Engineer: The target is bacterial dTDP-4-dehydrorhamnose 3,5-epimerase: MKGREERSIAGVYSLDLQVFGDDRGRFSEMFRNEWFPERDWGKVQVNRSHSSATILRGLHYHHRQADYWHPLSGTIRVGLYDLRRQSPTYGTGEAFDISGEDFTGLFIPPGVAHGFYSVTDLTLIYVVDSYYDGADELGVAWDDPALGLDWAIPAGTEPILSERDATNPPLAQLDEEDLP

The starting minibinder is: RRRRRGRRTFKSYEEMEEYAKANYEVMADDADLEDEENKENALEYFEETIKDKVDEEDQEELLEIFEEFLQ

Here is the predicted structure of the unmutated complex.
């Protein structure tokens, strides 16, 4: 790893990965526990997903789980919002692009709402620090104006969402018990 | 010293049902659970989840509740 930089949301990191190559191809390490000293990666789960262009997943957040995202191919528009009431960056929203050609990783701590819009067909690897728990996956409306997210979706394009993601509650309607 | 992750315990059948439902809804969002192979995969995945997350005495009842959502 060449380095990591904290984004505008506290505890969110962009990782710049080392890429080694010659005439035969390229090699890059995508993940090491030591890159994330703030987490205990006792149980690690690595997931691979494939998405068509113009789909949107999220926004999701977790009380316990951290996420580490690495696009392998394609481009995503990331949307983030800090729901952590004790965070110095509580209420900060951010949107930006990551491409698989960038060899970039994104670390997202618990309590930061996260999602993506697939700009192209996409293969995404995400590494999580706990095994699957559907009860630790909560949601907030991706398109809530209060989040201040610029998804940069072209005019005349309707993103494709699951029914669940299309019906998440807006920020003002989140139950107090579900807040970080 | 290692910190133990606490396994979930439940105060009522309703809490168990909410937990099973939350897991079912996430799985149903990502797969067509009318398909029998997908149902079998979801049941196995939930069983592995509760072995990891839930106190042993509640696992059998939770699995039965989850199976009802698959029906």
């Amino acid at each position: 790893m060449k380095g990591r930089e904290e984004r505008s949301i506290a505890g969110v990191y962009s990782l710049d990965l080392q890429v080694f190559g010659d005439d035969r191809g390229r090699f890059s390490e995508m993940f090491r526990n030591e890159w994330f000293p703030e987490r205990d990666w006792g149980k690690v789960q690595v997931n691979r997903s494939h998405s068509s262009a113009t789909i949107l997943r999220g926004l999701h957040y977790h009380h316990r789980q951290a996420d580490y995202w690495h696009p392998l191919s394609g481009t995503i528009r990331v949307g983030l919002y800090d729901l952590r009431r004790q965070s110095p960056t509580y209420g900060t929203g951010e949107a930006f692009d990551i491409s698989g050609e960038d060899f970039t990783g994104l670390f997202i701590p618990p309590g930061v709402a996260h999602g993506f819009y697939s700009v192209t067909d996409l293969t995404l690897i995400y590494v999580v620090d706990s095994y699957y728990d559907g009860a630790d996956e909560l949601g907030v409306a991706w398109d809530d104006p209060a989040l201040g997210l610029d998804w940069a979706i072209p005019a005349g394009t309707e993103p494709i969402l699951s029914e669940r993601d299309a019906t998440n509650p807006p920020l003002a309607q989140l139950d107090e018990e579900d807040l970080p | 010293r290692r910190r133990r992750r606490g396994r979930r315990t439940f105060k009522s059948y309703e809490e168990m049902e909410e937990y099973a439902k939350a897991n079912y809804e996430v799985m149903a969002d990502d797969a067509d659970l009318e398909d029998e192979e997908n149902k079998e995969n979801a049941l196995e995945y939930f069983e592995e989840t509760i072995k990891d997350k839930v106190d042993e005495e509640d696992q059998e009842e939770l699995l039965e509740i989850f199976e009802e959502f698959l029906q």

Analyst: All structures and binding changes here are computed predictions, not laboratory measurements.

Engineer: The first step is K53->N + Q59->R, in binder helices 2 and 3. The start has no reliable pose, so neither has contacts to assign. What happens?

Analyst: Predicted affinity increases, and this becomes the parent sequence. N53 hydrogen-bonds to the backbone of target Y132 and rests against D133. R59 makes no lasting contact, so N53 is the likelier contributor, though neither edit is isolated.

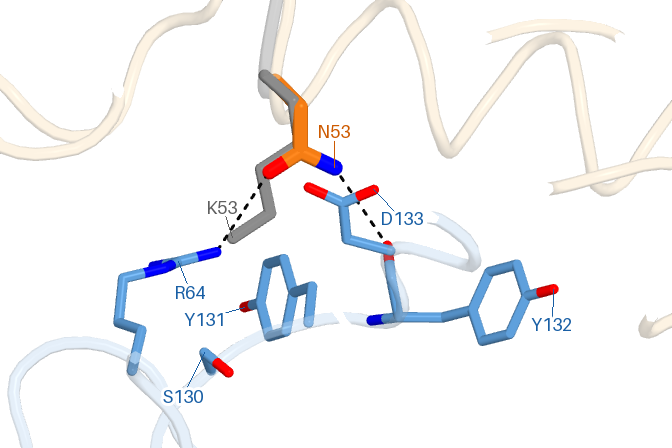
K53->N near target R64 and S130 to D133, with the old side chain gray, the new one orange and target residues blue. Only one of the repeated predictions is pictured each time, with dashes for its possible hydrogen bonds; the discussion ignores those that don't recur across predictions.

Engineer: Next is R2->Q + N23->L + M27->L. Loop residue R2 has no stable contact. In helix 1, N23 hydrogen-bonds to the target's G134 backbone and M27 lies against its Y132.

Analyst: This is a far poorer predicted binder, with no dependable pose. Leucine's side chain cannot replace the N23 hydrogen bond, which may matter, but the other edits could share the blame.

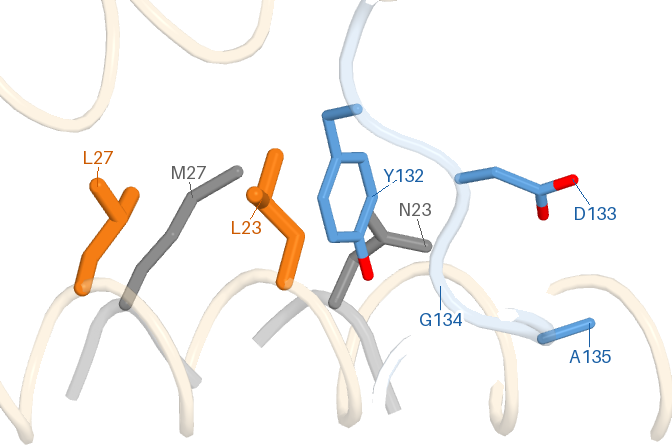
N23->L + M27->L beside target Y132 to A135.

Engineer: What about R3->N + I50->V + N53->H? Only N53 holds the target, at Y132 and D133.

Analyst: It is predicted to bind much more tightly, and all three carry forward. H53 hydrogen-bonds to the backbones of both target Y131 and Y132, still touching D133, while binder R2 gains a salt bridge to D133. N3 and V50 stay uninvolved, suggesting that histidine's ring suits this loop.

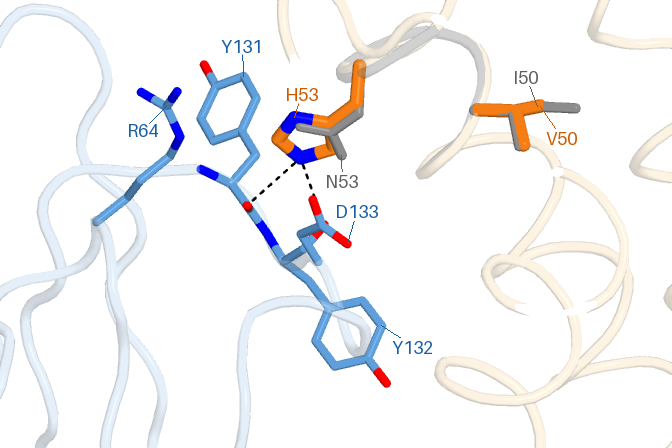
N53->H + I50->V, with target R64 and Y131 to D133.

Engineer: Now R2->V + Y19->D. R2 pairs with target D133 while lying against the like-charged R64. Y19, in helix 1, hydrogen-bonds to D133 and covers it and A135.

Analyst: Predicted affinity decreases sharply, and the pose becomes uncertain. Both residues lose their means of bonding to D133, and aspartate would plausibly repel it.

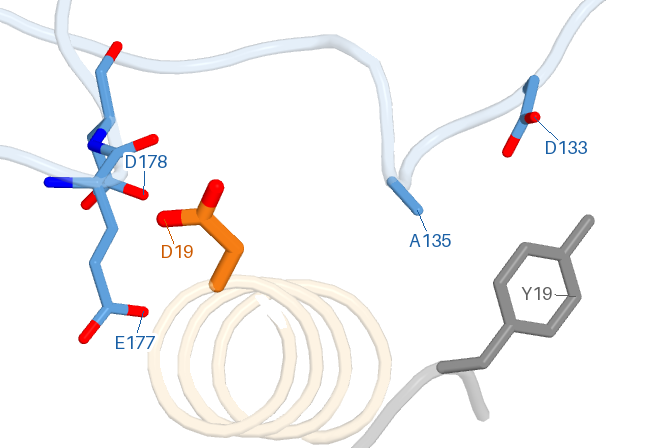
Y19->D overlaid on the parent's pose, with target D133, A135, E177 and D178.

Engineer: And N23->L + D29->E? N23 bonds to target G134. D29, in helix 1, hydrogen-bonds to target S162 and the R164 backbone, close to the negative D165.

Analyst: The pair is expected to reduce affinity greatly, leaving no trustworthy pose. A second loss involving L23 casts suspicion on it, although the longer glutamate may also fit badly.

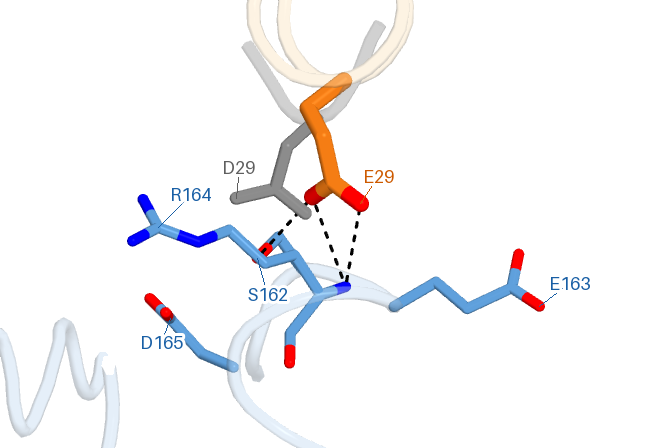
D29->E beside target S162 to D165.

Engineer: Take R2->D + Y45->A + H53->K. R2 pairs with target D133; in helix 2, Y45 leans on target Y132 and H53 binds the loop's backbone.

Analyst: This is predicted to bind far more weakly. D2 and A45 lose their contacts, and K53 trades the backbone bonds for one to target S130. New links, binder T49 to Y132 and binder D52 to target K43, apparently cannot compensate.

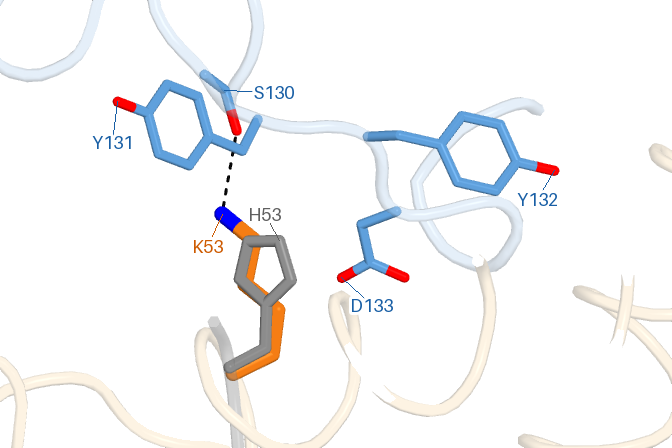
H53->K next to target S130 to D133.

Engineer: What does E25->D do? This helix 1 glutamate only grazes target R164.

Analyst: Predicted affinity is essentially unchanged, so the parent stays. D25 is just as marginal, probably too peripheral for its length to matter.

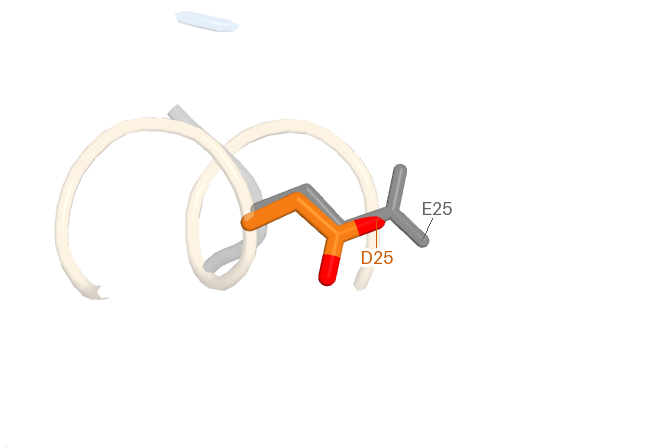
E25->D, with no target residue close enough to draw.

Engineer: Then N23->P, at the residue bonded to target G134?

Analyst: Predicted affinity falls steeply, and no convincing pose remains. This single edit shows that the position is sensitive, but proline could both remove the hydrogen bond and distort helix 1.

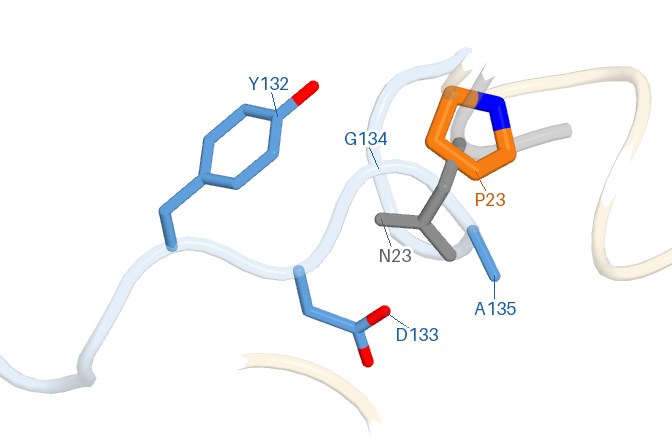
N23->P beside target Y132 to A135.

Engineer: How about M16->F + N38->D + Y45->L? Only Y45 has a steady contact, with target Y132.

Analyst: It is a poorer predicted binder. L45 still meets Y132, while F16 and D38 remain off the interface, so the contacts don't explain the decline.

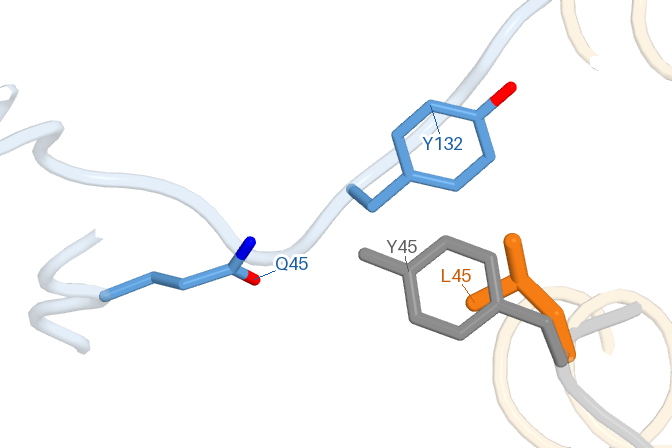
Y45->L with target Q45 and Y132.

Engineer: Consider T49->I + H53->K. T49 touches target Y132, and H53 bonds to the Y131 and Y132 backbones.

Analyst: These are expected to reduce affinity substantially. I49 still touches Y132, but K53 keeps only the Y131 bond, and binder M27 leaves Y132. Salt bridges form from binder D30 and D52 to target R57 and K43, respectively, without rescuing it. Both K53 variants of this parent lose histidine's bond to Y132, a plausible shared cause.

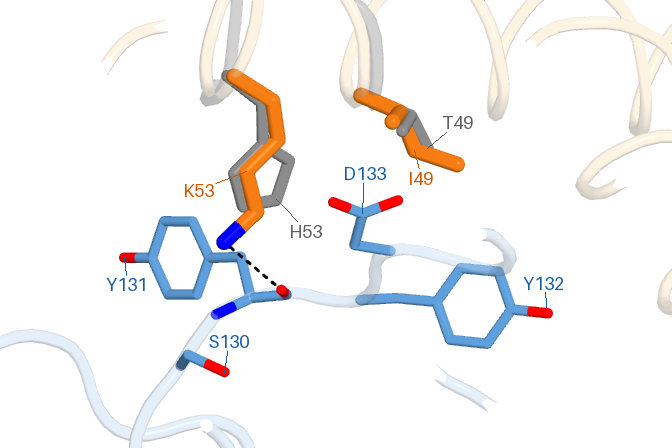
H53->K + T49->I by target S130 to D133.

Engineer: And D30->N? This helix 1 aspartate only brushes target R57.

Analyst: Predicted binding holds about level, and the edit is not kept. N30 also skims R57. Binder N23 gains a backbone bond to target Y132, while binder D29 swaps its R164 backbone bond for a salt bridge and nears the negative E137. These shifts may cancel.

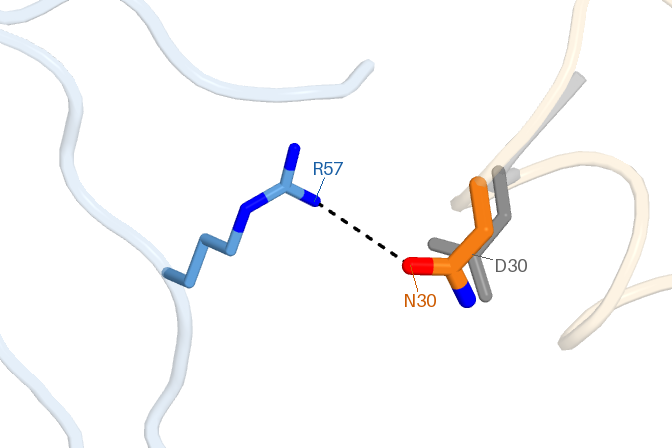
D30->N near target R57.

Engineer: Next, R2->E + N23->M, replacing the partners of target D133 and G134.

Analyst: The variant is predicted to bind much more weakly, without a credible pose. Glutamate could repel D133, and methionine lacks asparagine's amide. Every replacement of N23 so far has unsettled the pose, consistent with a need for its hydrogen bond.

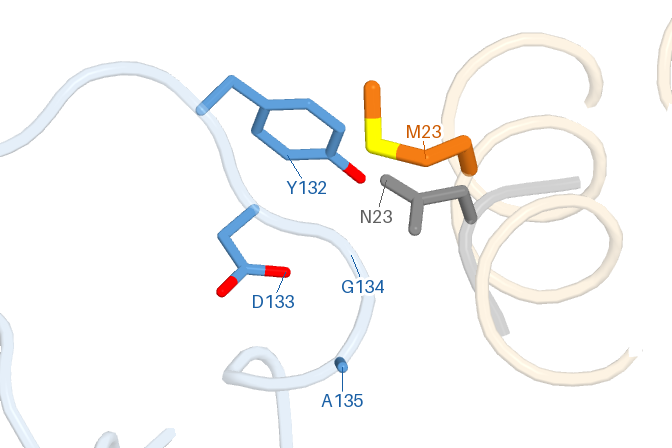
N23->M beside target Y132 to A135.

Engineer: What of Y19->F + E25->A? Y19 bonds to target D133 and covers A135; E25 hardly reaches target R164.

Analyst: Predicted affinity scarcely moves, and the parent stands. F19 gives up D133 but keeps A135, and A25 stays marginal. Set against the variant with D19, this suggests the ring matters more than the hydroxyl.

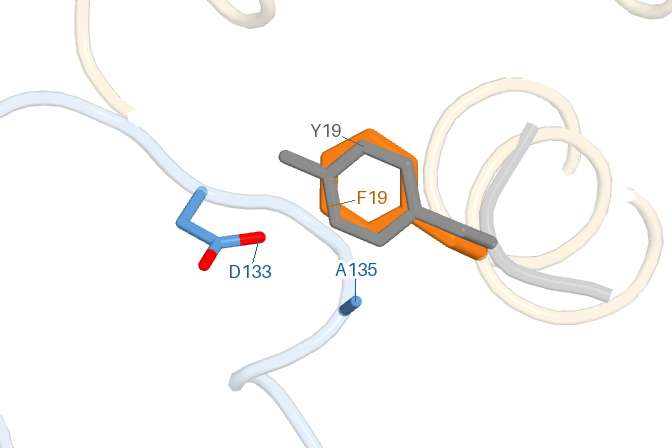
Y19->F with target D133 and A135.

Engineer: Now D29->S + Y45->L. D29 bonds to target S162 and R164 near D165, and Y45 rests on target Y132.

Analyst: This is a better predicted binder and the new parent. S29 loses those hydrogen bonds but still touches R164, and L45 retains Y132. Removing a negative charge beside D165 may be the benefit. L45 also appeared in a weaker variant, so its own effect is unresolved.

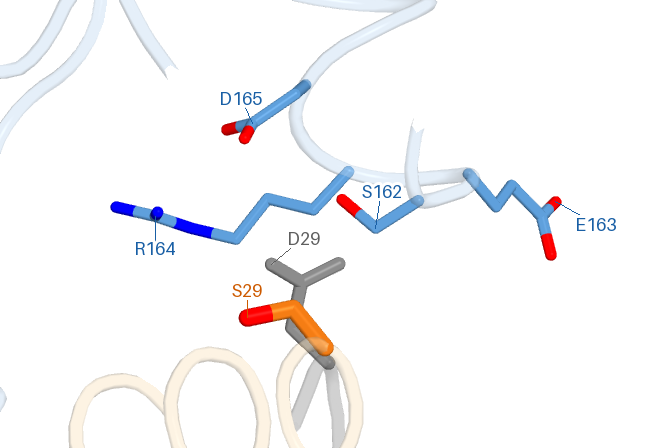
D29->S beside target S162 to D165.

Engineer: And V26->T? This helix 1 valine sits against target G134 and E137.

Analyst: The edit is expected to enhance affinity and is kept. T26 preserves both contacts and adds hydrogen bonds to the target's G134 backbone and R164. Threonine has nearly valine's shape, so its hydroxyl probably satisfies polar neighbors without disturbing the fit.

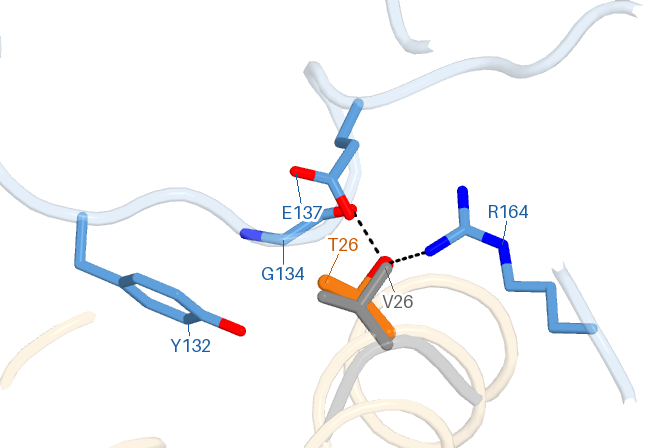
V26->T among target Y132, G134, E137 and R164.

Engineer: Which design is best overall?

Analyst: That one, with a confident modelled interface and far tighter predicted binding than the start. Its net edits are R3->N + V26->T + D29->S + Y45->L + I50->V + K53->H + Q59->R, giving: RRNRRGRRTFKSYEEMEEYAKANYETMASDADLEDEENKENALELFEETVKDHVDEEDREELLEIFEEFLQ

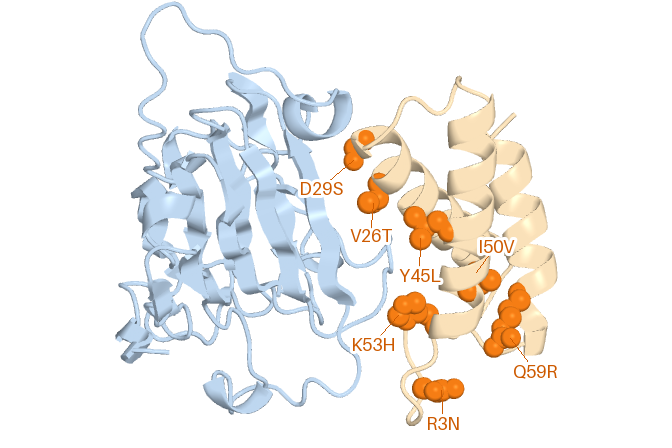
The final complex, target pale blue and binder pale orange, with side chains that differ from the start as orange spheres.

Engineer: What does this target want from a binder?

Analyst: The predictions favor gripping the target's Y131 to E137 loop, especially its backbone, with polar side chains: binder H53 for Y131 and Y132, and N23 and T26 for G134. Around them, they favor an aromatic ring at binder position 19 over A135, and hydrophobic M27 and L45 against Y132. Binder R2 and R8 offer positive charge to target D133, a small, neutral S29 meets R164, and D30 pairs with R57, though that charge seemed dispensable earlier.

They disfavor hydrophobic residues or proline at binder position 23, lysine at 53, and acids at 2 or 19, near target D133. Most of these warnings come from combined edits, so they remain inferences.